# Reshaping a nanobody against a bacterial ASCH domain protein

The target, a bacterial ASCH domain-containing protein: MKKYPAISIVSPNGENIARGIKTIEVRSWKPTIDLNTDLVIVENEIFLRGLGQTDPNARAVAIVKIRNIREFTEDDIQAACASYWQEGYYSWELYDIRPLSTKPKVMAKRGIYEVSI

The starting nanobody, numbered sequentially along its chain: QVKLEESGGGLVQAGGSLRLSCAASERIITKYNMAWFRQAPGAEREFVAVILKRGGRTYYADSVKGRFTISRDNAKVTVYLQMNNLKREDTAVYFCAVLRGIPDSNPRGGAEYWGQGTQVTVSS

Predicted complex (target, then binder):
Amino acid sequence: MKKYPAISIVSPNGENIARGIKTIEVRSWKPTIDLNTDLVIVENEIFLRGLGQTDPNARAVAIVKIRNIREFTEDDIQAACASYWQEGYYSWELYDIRPLSTKPKVMAKRGIYEVSI
Amino acid sequence: QVKLEESGGGLVQAGGSLRLSCAASERIITKYNMAWFRQAPGAEREFVAVILKRGGRTYYADSVKGRFTISRDNAKVTVYLQMNNLKREDTAVYFCAVLRGIPDSNPRGGAEYWGQGTQVTVSS
């Protein structure tokens, strides 16, 4: 098993990344990992609201890399699979998208965390 | 405790109109983006419309753009969805939601509170 940084994304947008439909992830914060580093996409069903909340039934669905971080713009809505634009967000440009067919079960957490898969 | 109560659903002929209402606390509609979602039988809940907390900017799913209008009345602490030129494909349970403002995903993932839903049925 190998250790990776991971981020949680609520269904169905993890699958959208795995399928190559969603090529931009949008967050109000910049990632703490280096660009061009492997990042595991974990898909979960429920938004994790409180400190310490987890989802033990989440699945790792893809491994990606981040090419660039820039301001989120209205032109990014489609590639982000977003419903709307709002000021104050960053677009994380994703590339090297590798779907995980086994979809190993993982515990989803908030922010960037570590998984072994 | 946050409470969202939808009303105004019903049976309507294709081409007709309905206005949905969502009663919410004053604290919620002035502090959060407010949205409508819908769920047809056997389908996943899908985004319909959002009104942003500041400036009142609105966004719509492509399938309803030009036919539906989201609005809010801060004095009545109510969010509305005016639905015009209704089609059979608009048949669904409609839900009001409070969003925490994650614009990149299906806003369902950013929804903090949901109403119980109101049924809209569009007949031919």

All structures and binding effects here are computed predictions, untested by experiment.

## 1. V50P + S105L

The binder's Val50, in CDR2, rests against target Tyr84, while Ser105 in CDR3 grazes target Asn13. The mutant ranks worse than the starting design. It has no reliable modeled placement; proline may distort the strand supporting CDR2, but either substitution could be responsible.

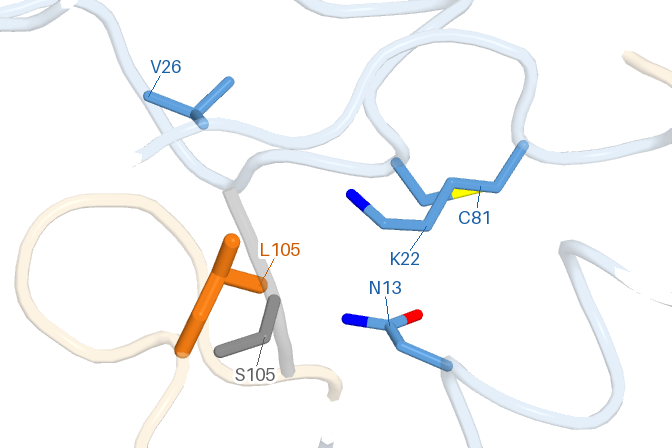
S105L near target Asn13, Lys22, Val26 and Cys81, with the old side chain gray, the new one orange and target residues blue. In every panel, a dashed line is a polar contact in that particular model; the text follows the consensus of the predictions, so the two can differ.

## 2. R57F + Y59R

In CDR2, Arg57 forms a salt bridge with target Glu74. Tyr59 hydrogen-bonds to the same glutamate and lies against Ile77, Tyr84 and Trp85. The calculation disfavors the pair. The binding mode becomes uncertain, perhaps because position 57 loses its charge and position 59 its ring.

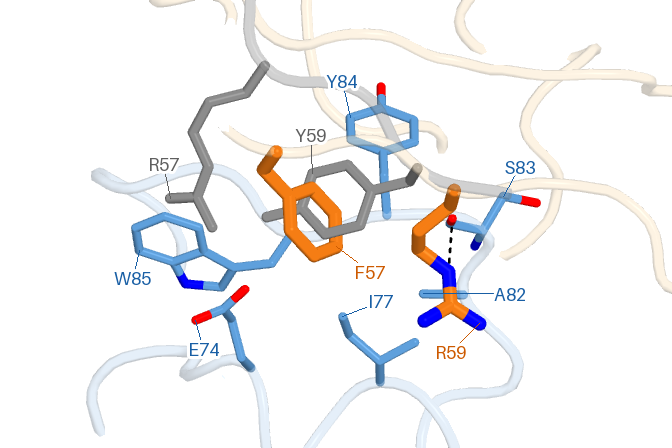
R57F + Y59R with target Glu74, Ile77, Tyr84 and Trp85.

## 3. L52I

Leu52 of CDR2 also touches target Tyr84. With isoleucine, the design ranks about the same, and the substitution is not kept. Ile52 meets the same ring, suggesting that either hydrophobic shape serves.

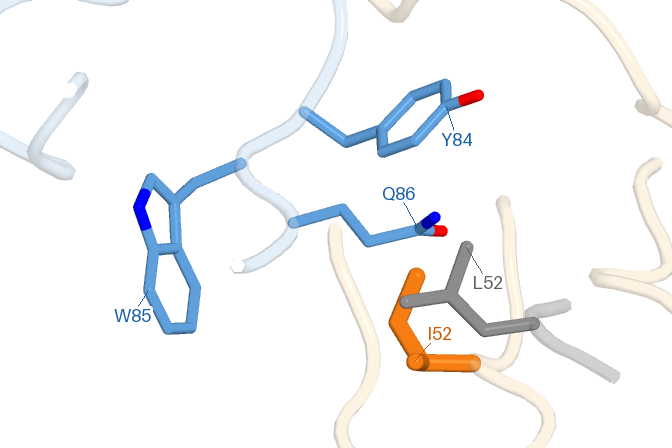
L52I beside target Tyr84, Trp85 and Gln86.

## 4. I102P + N106P

Within CDR3, Ile102 only brushes target Tyr84 and Tyr89, and Asn106 has no consistent partner. This mutant is far superior by the score and becomes the best design so far.

Pro102 nestles against the target's Phe47 and Tyr89, and Pro106 against its Val10, Ser11 and Pro12, although binder Arg100 now approaches the like-charged target Arg49. The prolines plausibly stiffen the loop while supplying nonpolar surface. Their separate contributions are unknown.

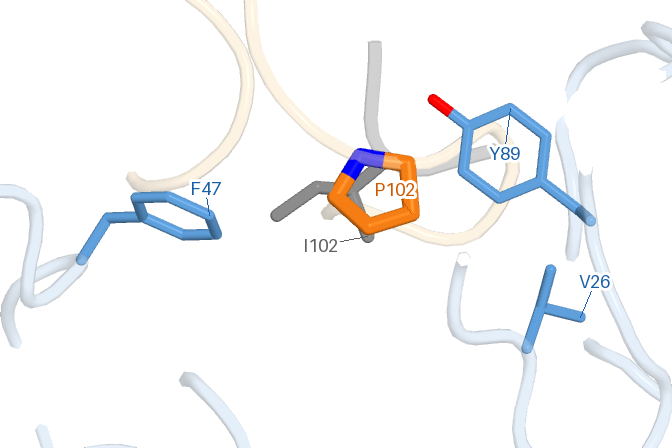
I102P with target Val26, Phe47 and Tyr89.

## 5. R54S

Arg54 in CDR2 makes a salt bridge with target Glu87. Serine ranks better and is carried forward with the prolines.

Ser54 has no lasting contact. Elsewhere, binder Gly101 gains a backbone hydrogen bond to target Tyr89 and Tyr59 leans on target Glu74, while Tyr59 loses a bond to Trp85 and Pro106 leaves Val10 and Pro12. This mixed exchange does not clearly explain the gain, but the salt bridge appears dispensable.

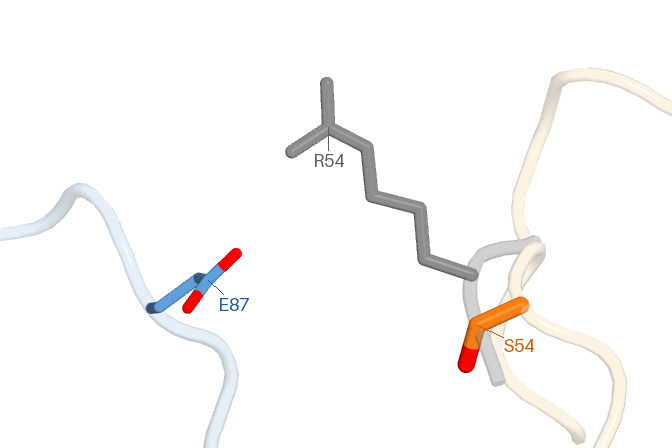
R54S and target Glu87.

## 6. D104L + G109Y

Asp104 in CDR3 forms a salt bridge with target Lys22, hydrogen-bonds with Asn13 and the Val26 backbone, and touches Val26 and Ala82, despite the nearby negative Glu25. Gly109 skims target Val10 and Phe47. The mutant is strongly disfavored by the calculation.

Tyr109 settles against those two residues and adds a backbone bond to target Arg49, but Leu104 makes only glancing contacts, and binder Arg108 loses its salt bridge to target Glu45. The added packing probably cannot repay the lost polar network.

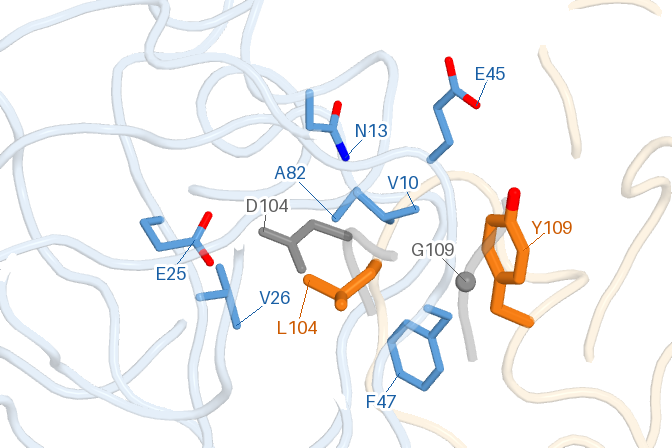
D104L + G109Y among target Val10, Asn13, Glu25, Val26, Glu45 and Phe47.

## 7. N33S

Asn33 of CDR1 hydrogen-bonds to target Gln86. Serine ranks far worse than the best design so far. Ser33 finds no stable partner, binder Phe47 leaves target Ser83, and the bond from Gly101 to target Tyr89 disappears. The shorter side chain may hold this edge of the interface less securely.

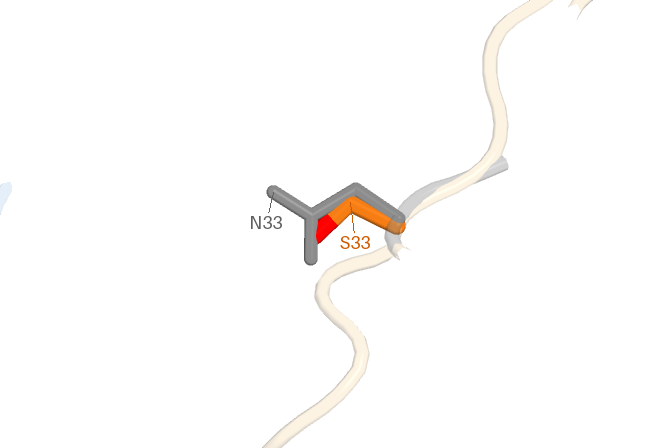
N33S, with the old binder laid onto the new pose and no target residue near enough to draw.

## 8. P103I + G110M

CDR3's Pro103 sits among target Phe72, Tyr84 and Tyr89 and shares a backbone hydrogen bond with Ser83. Gly110 lightly touches target Phe47 and Arg49. By the score, the result is far inferior. No dependable complex emerges; losing proline's fit among the rings, or crowding position 110, could explain it.

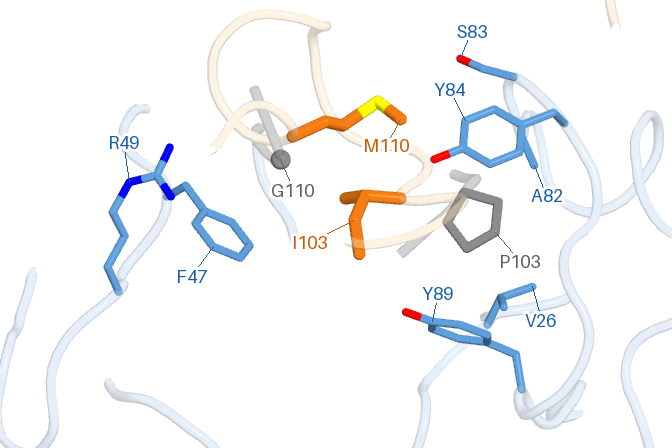
P103I + G110M with target Phe47, Arg49, Ser83, Tyr84 and Tyr89.

## 9. R57F

This substitution returns alone, in a design where Arg57 lies against target Trp85. The calculation heavily disfavors it. The binder's placement is again uncertain, so a ring seems a poor replacement for a flexible, positive side chain that can also reach target Glu74.

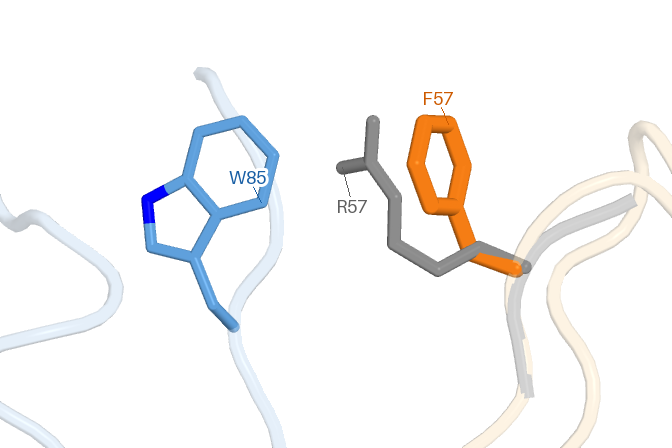
R57F near target Trp85, with the variant laid onto the earlier design's pose.

## 10. N33S + R108G

Asn33 bonds to target Gln86, while Arg108 in CDR3 touches target Ser11 and pairs with Glu45. The combination ranks far worse. Gly108 loses both contacts, yet Ser33 keeps its bond to Gln86 this time. A missing hydrogen bond at position 33 therefore cannot account for both serine mutants.

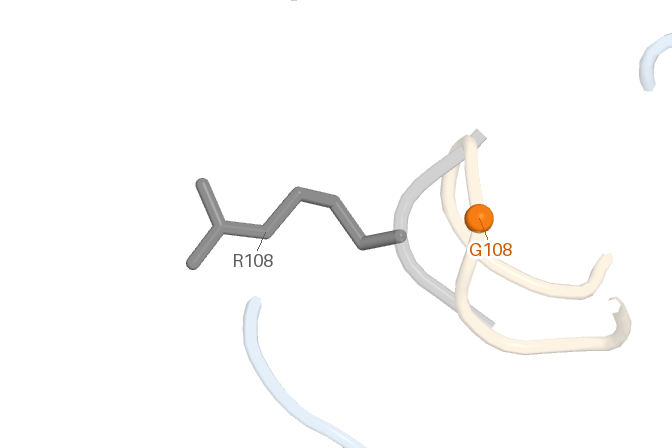
R108G, with the old binder laid onto the new pose and no target residue within drawing range.

## 11. P106K + G109S + E112R

In CDR3, Pro106 now just grazes target Ser83, Gly109 skims target Val10 and Phe47, and Glu112 forms a salt bridge with target Arg49. The ranking is essentially unchanged, so none of these is retained.

Lys106 reaches the target's Pro12, Asn13 and Cys81 backbone, and Ser109 fits more closely against Val10 and Phe47. Arg112, however, puts a positive charge beside Arg49. Gains and losses may cancel.

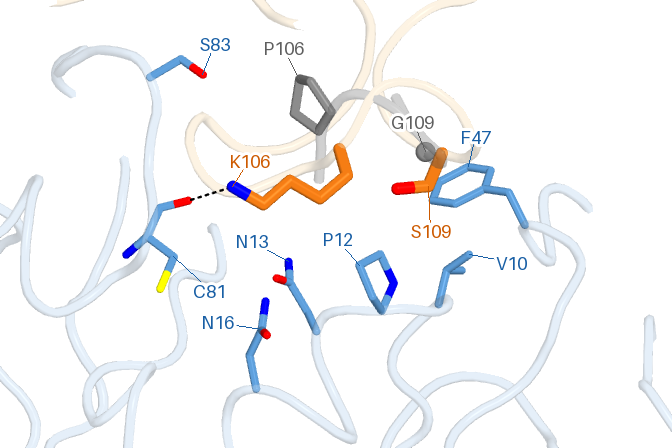
P106K + G109S near target Val10, Pro12, Asn13, Phe47 and Cys81.

## 12. Y59F + R108Q + G110A

Tyr59 bonds to target Glu74 and contacts Ile77, Tyr84 and Trp85. Arg108 engages target Ser11 and Glu45, and Gly110 brushes target Phe47 and Arg49. The calculation favors this mutant, making it the best design so far.

Phe59 keeps Tyr84 and Trp85, suggesting that the hydroxyl is expendable. Gln108 touches target Val10 and hydrogen-bonds to the backbones of Ser11 and Glu45, which suits a neutral amide. Ala110 has no persistent contact. No single substitution can be given the credit.

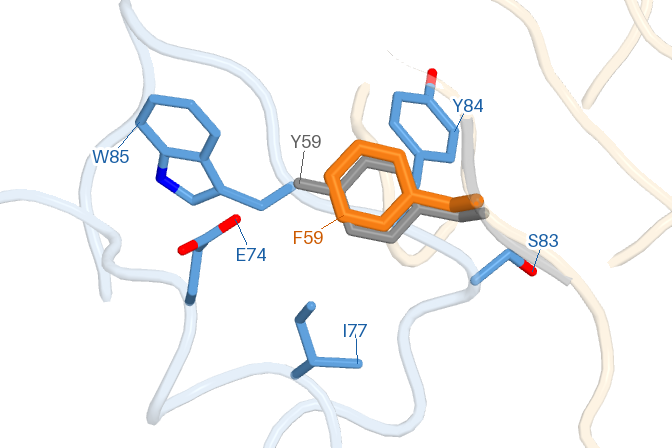
Y59F with target Glu74, Ile77, Tyr84 and Trp85.

## 13. G101N

Gly101 in CDR3 hydrogen-bonds through its backbone to target Tyr89. Asparagine is far inferior by the score. Asn101 instead touches target Phe47 and bonds to Arg49, while Pro102 loses target Val26 and Gln108 loses target Val10. A side chain here probably pushes the loop out of position.

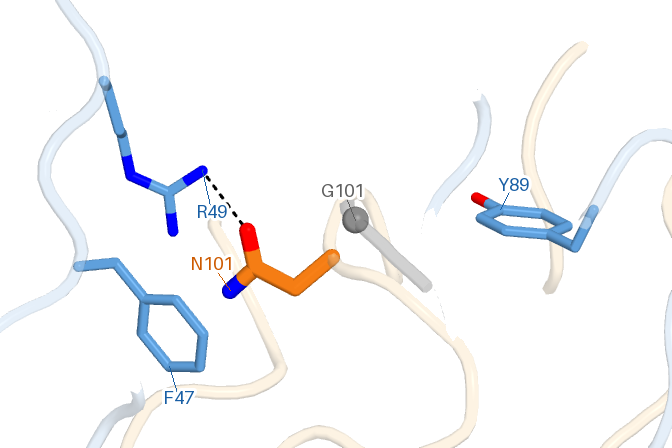
G101N among target Phe47, Arg49 and Tyr89.

## 14. R57H + G101I + E112Y

Arg57 and Glu112 form salt bridges with target Glu74 and Arg49, respectively, and Gly101 bonds to target Tyr89. The mutant ranks far worse. It cannot be placed with confidence, which fits the earlier sensitivity at positions 57 and 101 without isolating a cause.

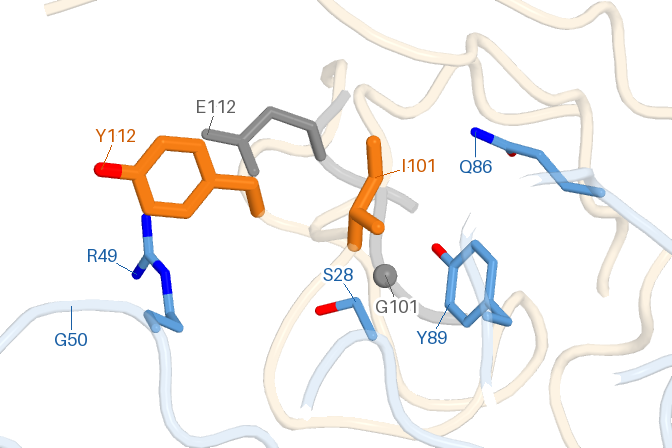
G101I + E112Y near target Arg49, Gln86 and Tyr89.

## 15. R57Q + F59G + D104F

Arg57 pairs with target Glu74, Phe59 lies against target Tyr84 and Trp85, and Asp104 links to target Asn13, Lys22 and Val26. This combination is sharply disfavored. The model gives no trustworthy arrangement, plausibly because two charged anchors and an aromatic contact vanish together.

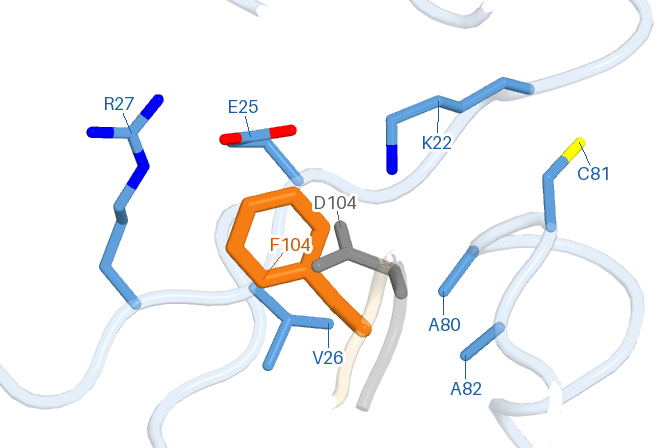
D104F with target Lys22, Glu25, Val26, Ala80 and Ala82.

## What the target wants

The best design overall is mutant 12, carrying R54S + Y59F + I102P + N106P + R108Q + G110A. It ranks far better than the start, with a confidently predicted interface.

Its sequence: QVKLEESGGGLVQAGGSLRLSCAASERIITKYNMAWFRQAPGAEREFVAVILKSGGRTFYADSVKGRFTISRDNAKVTVYLQMNNLKREDTAVYFCAVLRGPPDSPPQGAAEYWGQGTQVTVSS

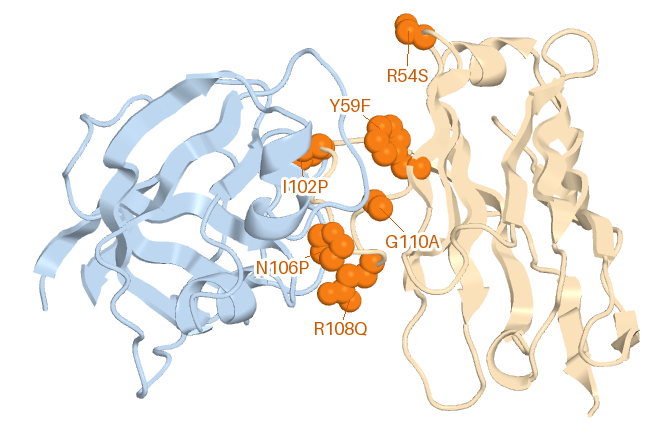
The final complex, with the target pale blue, the binder pale orange and side chains that differ from the start as orange spheres.

The predictions favor nonpolar cover for target Tyr84, supplied by binder Val50, leucine or isoleucine at 52, Phe59, Leu99 and Pro103. In CDR3, they favor glycine at 101 and the proline pair at 102 and 106, which meet target Val26 and Tyr89 and the Val10 to Pro12 stretch.

Around that core, the preferred polar contacts are binder Asn33 to target Gln86, Arg57 to Glu74, Asp104 to Lys22 and its neighbors, and Gln108 to the Ser11 and Glu45 backbones. Binder Glu112 complements target Arg49 but seems less essential, and serine is preferred to arginine at 54.

The clearest things to avoid are serine at 33, phenylalanine at 57 and asparagine at 101. Hydrophobic replacements for Asp104, and changes to Val50 or Pro103, also look risky, though they were tried only in combinations.